Biochemist: The target is a bacterial CSD domain-containing protein: MTTGIVRRLVDEHGYGFVSSNAGKDIFFHYSQLQGIKFNSLKEGQSVIYKVGLGEKGFVAKEIKPAQD

The starting nanobody, numbered sequentially, is: QVQLVESGGGVVQPGRSLRLSCAASGSVSNIILMGWYRQAPGKQRELVASINDMVGVTNYADSVKGRFTISRDNSKNTMYLQMNSLKPEDTAVYYCYADAVSDLLTGNPTLYSYWGQGTQVTVSS

Modelled complex:
Amino acid sequence: MTTGIVRRLVDEHGYGFVSSNAGKDIFFHYSQLQGIKFNSLKEGQSVIYKVGLGEKGFVAKEIKPAQD
Amino acid sequence: QVQLVESGGGVVQPGRSLRLSCAASGSVSNIILMGWYRQAPGKQRELVASINDMVGVTNYADSVKGRFTISRDNSKNTMYLQMNSLKPEDTAVYYCYADAVSDLLTGNPTLYSYWGQGTQVTVSS
Repeated sequence: MTTGIVRRLVDEHGYGFVSSNAGKDIFFHYSQLQGIKFNSLKEGQSVIYKVGLGEKGFVAKEIKPAQD
Repeated sequence: QVQLVESGGGVVQPGRSLRLSCAASGSVSNIILMGWYRQAPGKQRELVASINDMVGVTNYADSVKGRFTISRDNSKNTMYLQMNSLKPEDTAVYYCYADAVSDLLTGNPTLYSYWGQGTQVTVSS
């Protein structure tokens, strides 16, 4: 599990990017959100996720709100 | 830099089929999503269908679901829209569309959107 920050949201197509510890942003699709709706996400919001492999590179999977 | 060229539009009777093609060229490895939009006279442009290249997920507008099928041929960098059971309300200019990023492998990628010139589809008796 990785903690990151929502960097970019593309509302019309339901995808975005989250930050990682490696200093690069990782693509996610709304189908990987758990416990949060895409329309409720904001840039700068903290999330936790698993890193997976998509067809053209890494993708974020099983994305949840960060807990404190 | 991505260039998109549509083809396959035309005039057909209701209930018939057409297949649209969109050939992509240039920096095609940077494409993360391709899709089709349409715009009828006097209406706003609307999303018809899309394929997300990162995860392989397709999406369809409710008005075309079950009638239209989006597909890709990766060996030709070409996207298709198979349009079956065409109705007069499908009459529009259809545009090929792509989202691409400047770099999938480094920091904060810049997102770019590209459009084709459009192809006319007319469904009338």

Structural biologist: All structures and outcomes here are computed predictions, untested by experiment.

Biochemist: Binder I32 in CDR1 contacts target Y15 and F27; M54 in CDR2 contacts F27, K56 and V59. What happens to affinity with I32V+M54F?

Structural biologist: Predicted affinity falls. Both replacements keep those partners, so contacts offer little explanation. The starting design remains the current lead.

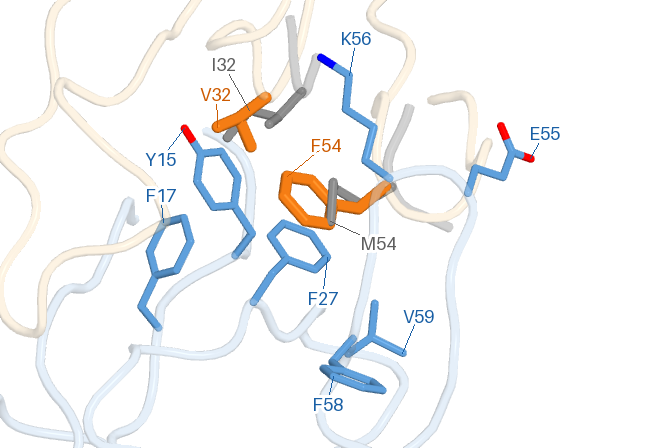
I32V+M54F near target Y15, F27 and K56, with old side chains gray, new ones orange and target residues blue. Dashes in these pictures mark polar contacts in a single prediction; the text counts only contacts that most of the models share.

Biochemist: In CDR2, S50 grazes target H13 and D53 forms a salt bridge with K56. Is S50G+D53G tolerated?

Structural biologist: No, predicted affinity drops sharply, and no reliable pose emerges. Two glycines may leave the loop too flexible.

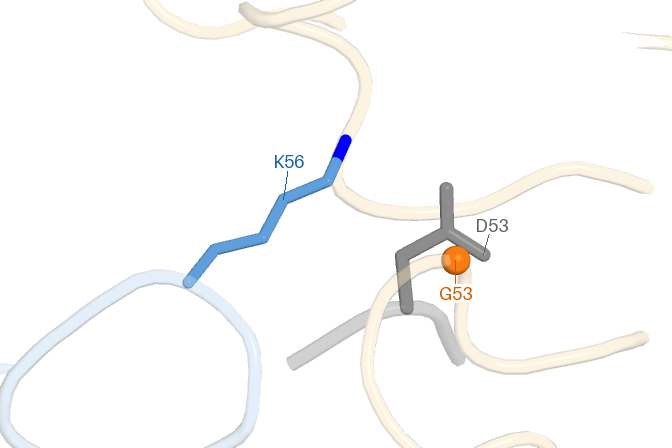
D53G overlaid on the earlier pose, beside target K56.

Biochemist: Does D53L+V57I, replacing that bridging aspartate and a CDR2 valine against target H29, make a better binder?

Structural biologist: Yes, a much better one in the predictions, and it becomes the current lead. L53 only brushes target E55 and K56, so the salt bridge is dispensable here. I57 may cover H29 more fully, but either change could be responsible.

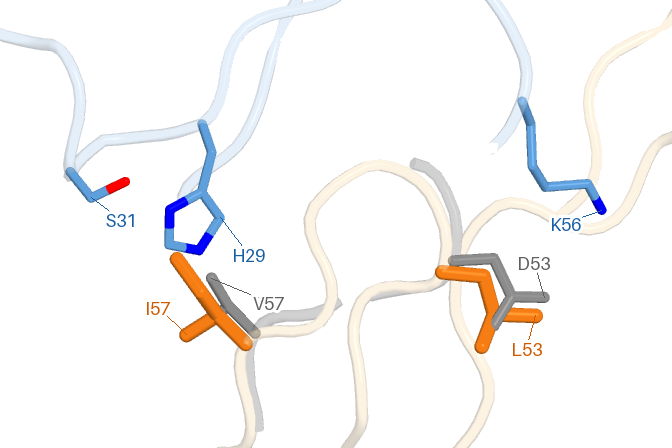
D53L+V57I near target H29 and K56.

Biochemist: I31's backbone hydrogen-bonds to target K56, while CDR3's V101 and N108 contact F17 and D25 respectively. Is I31K+V101I+N108Q worth pursuing?

Structural biologist: No, it is predicted to bind far worse. Those contacts survive, but binder P109 loses target D25. Perhaps the larger side chains displace CDR3.

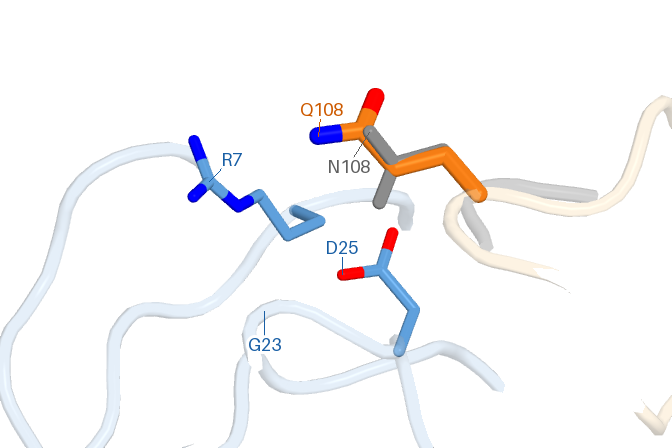
N108Q near target R7 and D25.

Biochemist: In CDR3, Y97 touches target H13, N108 touches D25, and L111 skims V10, Y15 and F17. What does Y97F+N108K+L111D do to affinity?

Structural biologist: Predicted affinity falls steeply. F97 keeps H13, K108 scarcely reaches D25, and D111 gains a salt bridge to target R8. Putting charge beside a hydrophobic patch may cost more than the bridge returns.

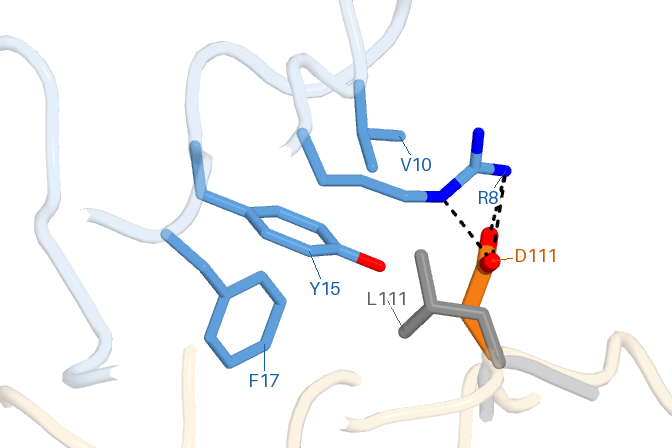
L111D near target R8, V10, Y15 and F17.

Biochemist: L53 brushes target E55 and K56; CDR3's D99 hydrogen-bonds to Y15. Is L53Y+D99T tolerated?

Structural biologist: No, much of the predicted affinity is lost. Y53 rests against K56, but T99 hardly meets Y15. Losing that bond to the tyrosine is a plausible cause.

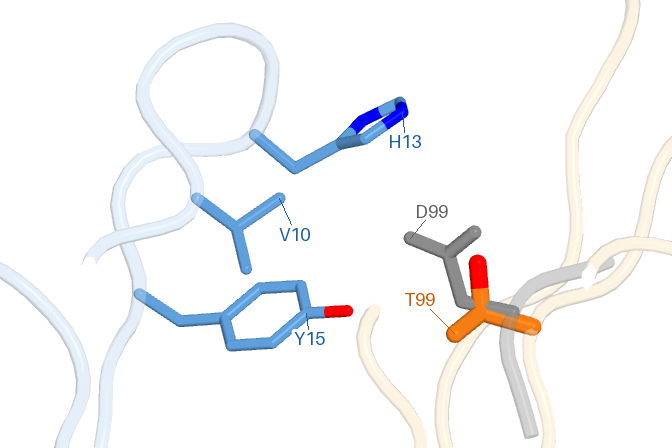
D99T near target H13 and Y15.

Biochemist: CDR3's L105 lightly touches target K24 and F58, and N108 lies against D25. Does L105K+N108T improve the binder?

Structural biologist: No, predicted binding is about the same, so the current lead stays. K105 only grazes K24, and T108 hydrogen-bonds to D25, perhaps merely replacing a bond to water.

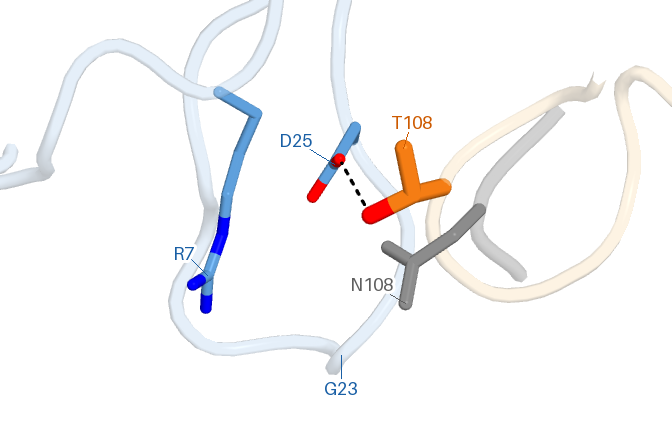
N108T near target R7 and D25.

Biochemist: Alongside L105, T106 grazes target K24 and P109 contacts F17 and D25. Is L105Y+T106S+P109T worth pursuing?

Structural biologist: Yes, it is predicted to bind better and becomes the current lead. Y105 lies against target G57 and F58 and bonds to F58's backbone. S106 pairs backbones with D25, and T109's backbone bonds to R8. Together they probably anchor CDR3 more firmly.

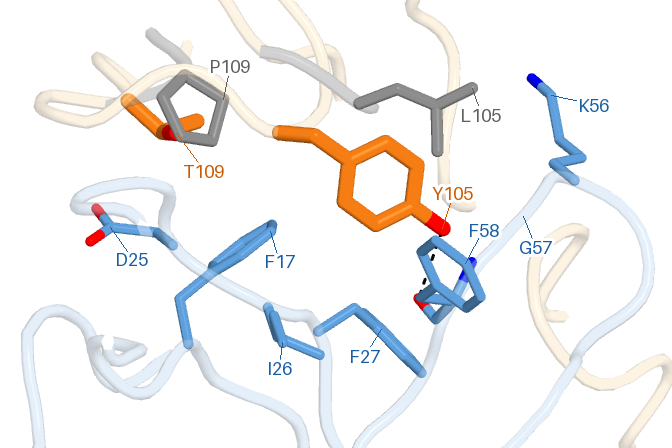
L105Y+P109T near target F17, D25 and F58.

Biochemist: M54 contacts target F27 and K56 and pairs backbones with E55, which binder G56 grazes. How does affinity respond to M54E+G56N?

Structural biologist: It falls sharply in the model, although E54 adds a hydrogen bond to K56's backbone and N56 one to E55. A carboxylate against F27 is probably costly, and the loop may need glycine's flexibility.

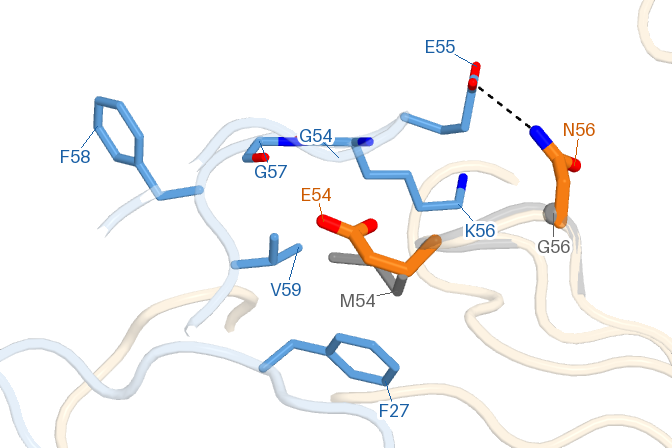
M54E+G56N near target F27, E55 and K56.

Biochemist: CDR1's V28 grazes target K56, I32 now sits on Y15 and F17, and L111 skims that patch. Is V28Y+I32E+L111Y tolerated?

Structural biologist: No, predicted affinity is far lower. Y28 finds no stable partner, Y111 contacts target V10, and E32 stays against both aromatic rings, where shielding its charge from water is likely unfavorable.

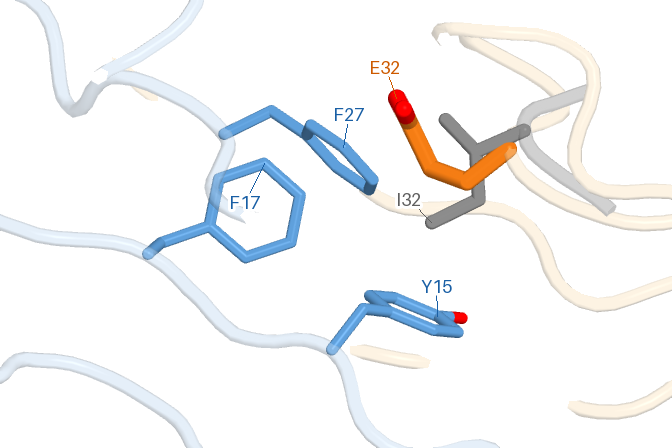
I32E near target Y15 and F17.

Biochemist: In CDR1, S29's backbone bonds to target K56 and L33 contacts H13 and Y15; L53 also borders K56. Does S29K+L33S+L53R make a better binder?

Structural biologist: No, a far worse one, as modelled. S33 loses H13, R53 puts positive charge near K56, and binder I31 loses its bond to that lysine. Repulsion and reduced packing may outweigh the contacts gained elsewhere.

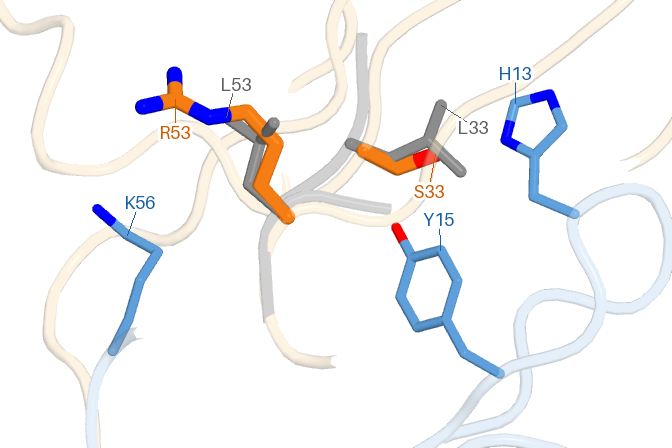
L33S+L53R near target H13, Y15 and K56.

Biochemist: CDR1's N30 grazes target K56, I57 contacts H29, and Y97 contacts H13. Is N30F+I57L+Y97F worth pursuing?

Structural biologist: No, it is expected to bind worse. Each keeps its partner, though binder D99 stops packing against target Y15. The contacts don't single out a cause.

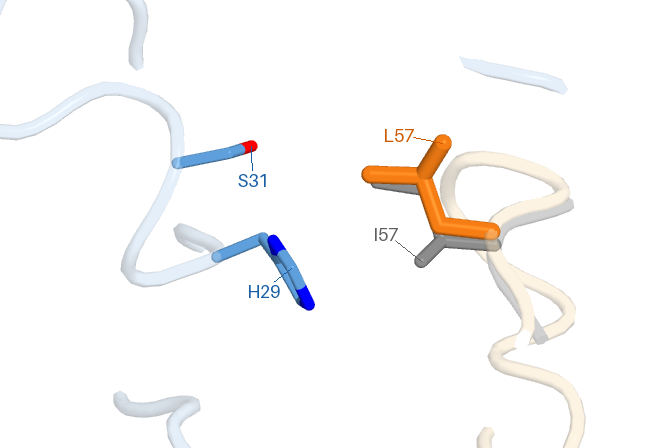
I57L near target H29 and S31.

Biochemist: CDR2's N52 contacts target F27, G56 grazes E55, and Y105 engages G57 and F58. What happens to affinity with N52S+G56H+Y105H?

Structural biologist: Predicted affinity falls. H56 bonds to E55, but S52 hardly reaches F27, and H105 loses G57 and the bond to F58's backbone. Both shorter side chains probably give up useful contact.

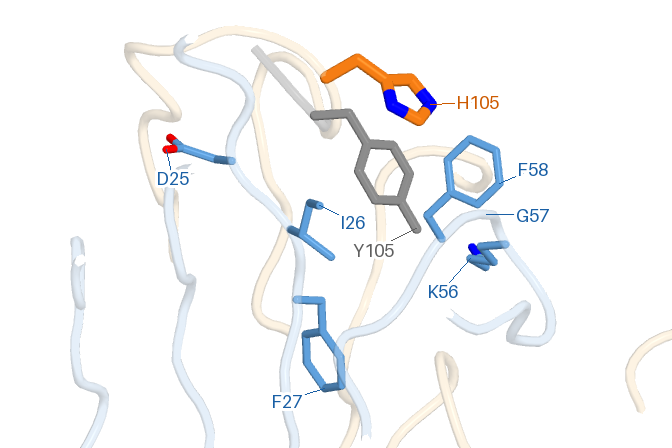
Y105H near target G57 and F58.

Biochemist: With N52 on target F27, and L53 and G56 brushing E55, is N52V+L53K+G56K tolerated?

Structural biologist: No, the predicted loss is large. V52 keeps F27 and binder K56 contacts target E55, but K53 sits near the target's K56. Repulsion may contribute, as with arginine there.

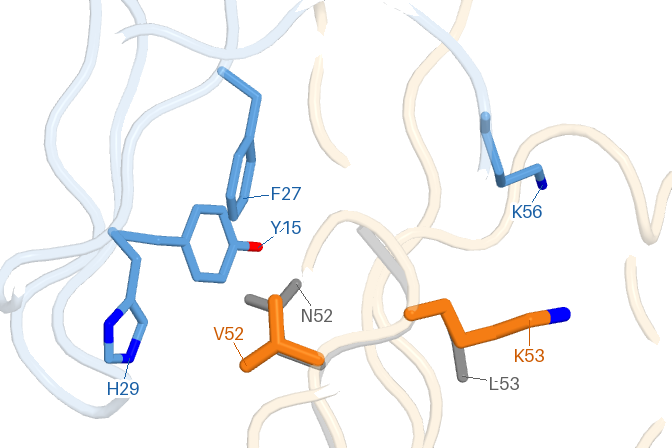
N52V+L53K near target F27 and K56.

Biochemist: I32 contacts target Y15 and F17, S50 grazes H13, and V101 contacts F17. Does I32L+S50Y+V101L improve the binder?

Structural biologist: No, it is predicted to be far worse. L101 keeps F17, but L32 loses it. Y50 bonds to H13's backbone, while the binder's framework Y37 loses its contacts with target E12 and much of its hold on H13, suggesting crowding.

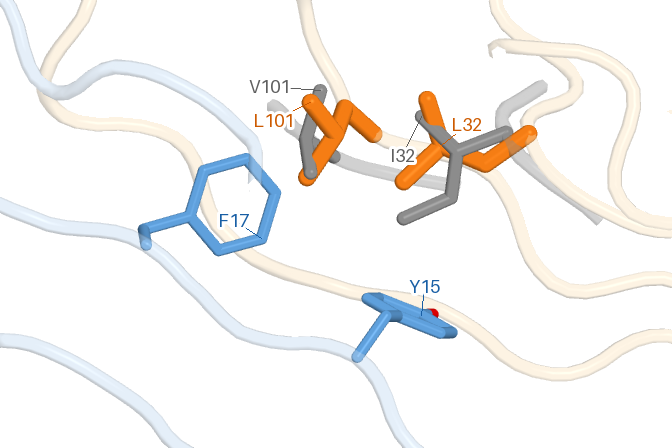
I32L+V101L near target Y15 and F17.

Biochemist: S29 and L53 adjoin target K56, and I32 rests on Y15 and F17. Is S29A+I32F+L53P worth pursuing?

Structural biologist: No, predicted binding is far worse, with no dependable pose to inspect. Phenylalanine might crowd the aromatic patch, or proline distort CDR2.

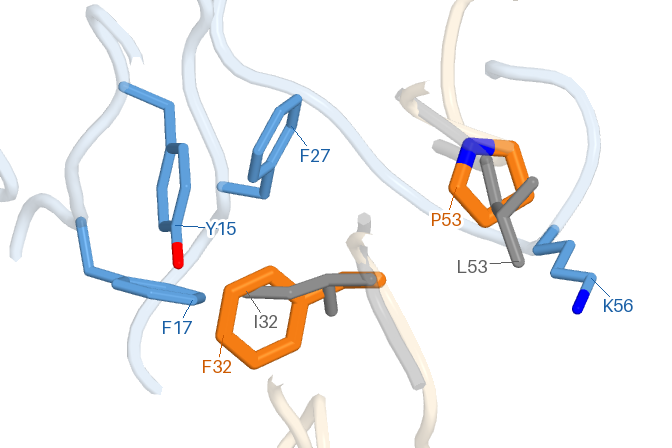
I32F+L53P near target Y15, F17 and K56.

Biochemist: S29 bonds to target K56, N52 contacts F27, and L111 skims R8, V10, Y15 and F17. What does S29D+N52R+L111I do to affinity?

Structural biologist: Computed affinity drops steeply. D29 keeps the backbone bond, R52 additionally reaches target H29 and H13's backbone, and I111 packs against Y15 and F17. These gains don't explain the drop, though confining arginine may be costly.

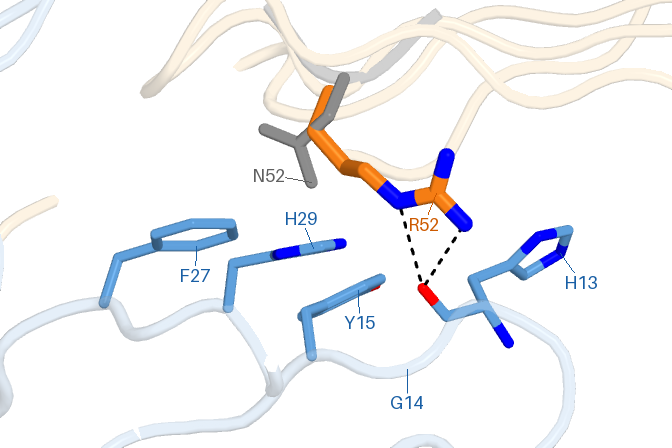
N52R near target H13, F27 and H29.

Biochemist: In CDR3, S102 has no stable partner, G107 skims target G23, K24 and D25, and L111 skims the V10 patch. Is S102N+G107S+L111V tolerated?

Structural biologist: Yes, predicted affinity even improves, making this the current lead. N102 remains unengaged and V111 touches only lightly. However, S107's backbone bonds to target R7, and binder N108 now bonds to R7 and R8. That network plausibly explains the gain.

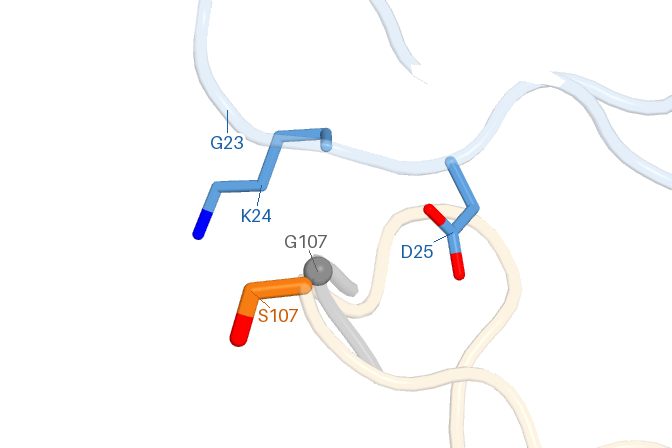
G107S near target G23, K24 and D25.

Biochemist: S29 bonds to target K56, and L33 contacts H13 and Y15. Does S29N+L33Y make a better binder?

Structural biologist: No, predicted binding is essentially unchanged, and the current lead stays. Both keep their contacts. Binder D99 gains a bond to H13 while framework Y37 and L47 stop packing against it, possibly an even trade.

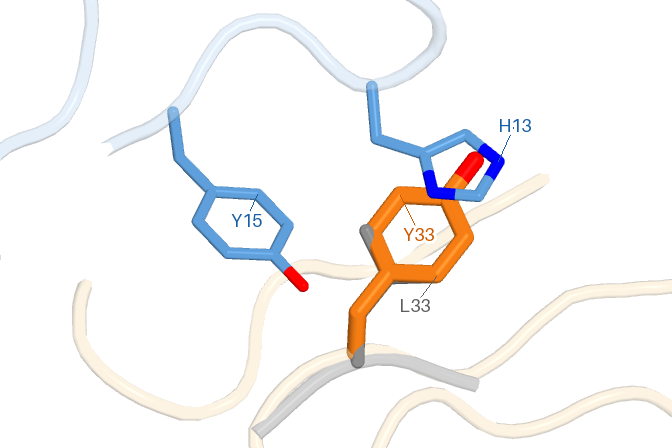
L33Y near target H13 and Y15.

Biochemist: Which design is best overall?

Structural biologist: The one carrying D53L+V57I, L105Y+T106S+P109T and S102N+G107S+L111V, predicted to bind far better than the start, with a confidently modelled interface: QVQLVESGGGVVQPGRSLRLSCAASGSVSNIILMGWYRQAPGKQRELVASINLMVGITNYADSVKGRFTISRDNSKNTMYLQMNSLKPEDTAVYYCYADAVNDLYSSNTTVYSYWGQGTQVTVSS

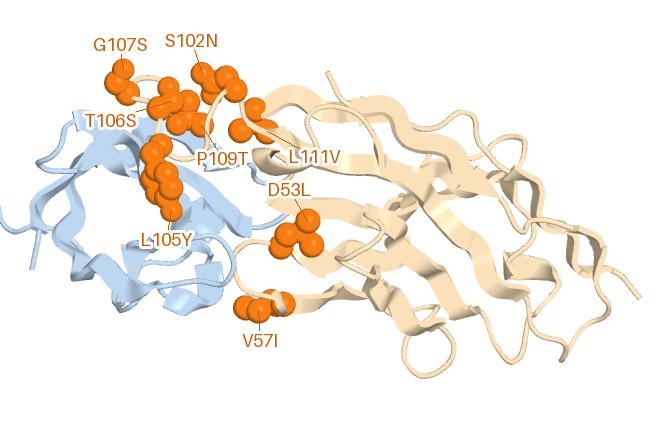
The final complex, with target pale blue, binder pale orange and side chains differing from the start as orange spheres.

Biochemist: What does this target want from a binder?

Structural biologist: Every step combined changes, so individual preferences are inferences. The predictions favor aliphatic side chains on the target's aromatic face: binder I32 and V101 at Y15 and F17, M54 at F27, and I57 at H29. Target H13 is held by binder L33, Y37, L47 and Y97, while D99 hydrogen-bonds to Y15.

Around that core, they favor CDR1 backbone bonds to target K56, a tyrosine at binder 105 reaching F58, and small polar residues at 106 to 109 bonding to R7, R8 and D25, often through the backbone.

They disfavor acidic residues at binder 32, 54 and 111, positive charge at 53, bulk at 50, and replacing N52 or G56. An extra hydrogen bond or salt bridge is no guarantee of better predicted binding.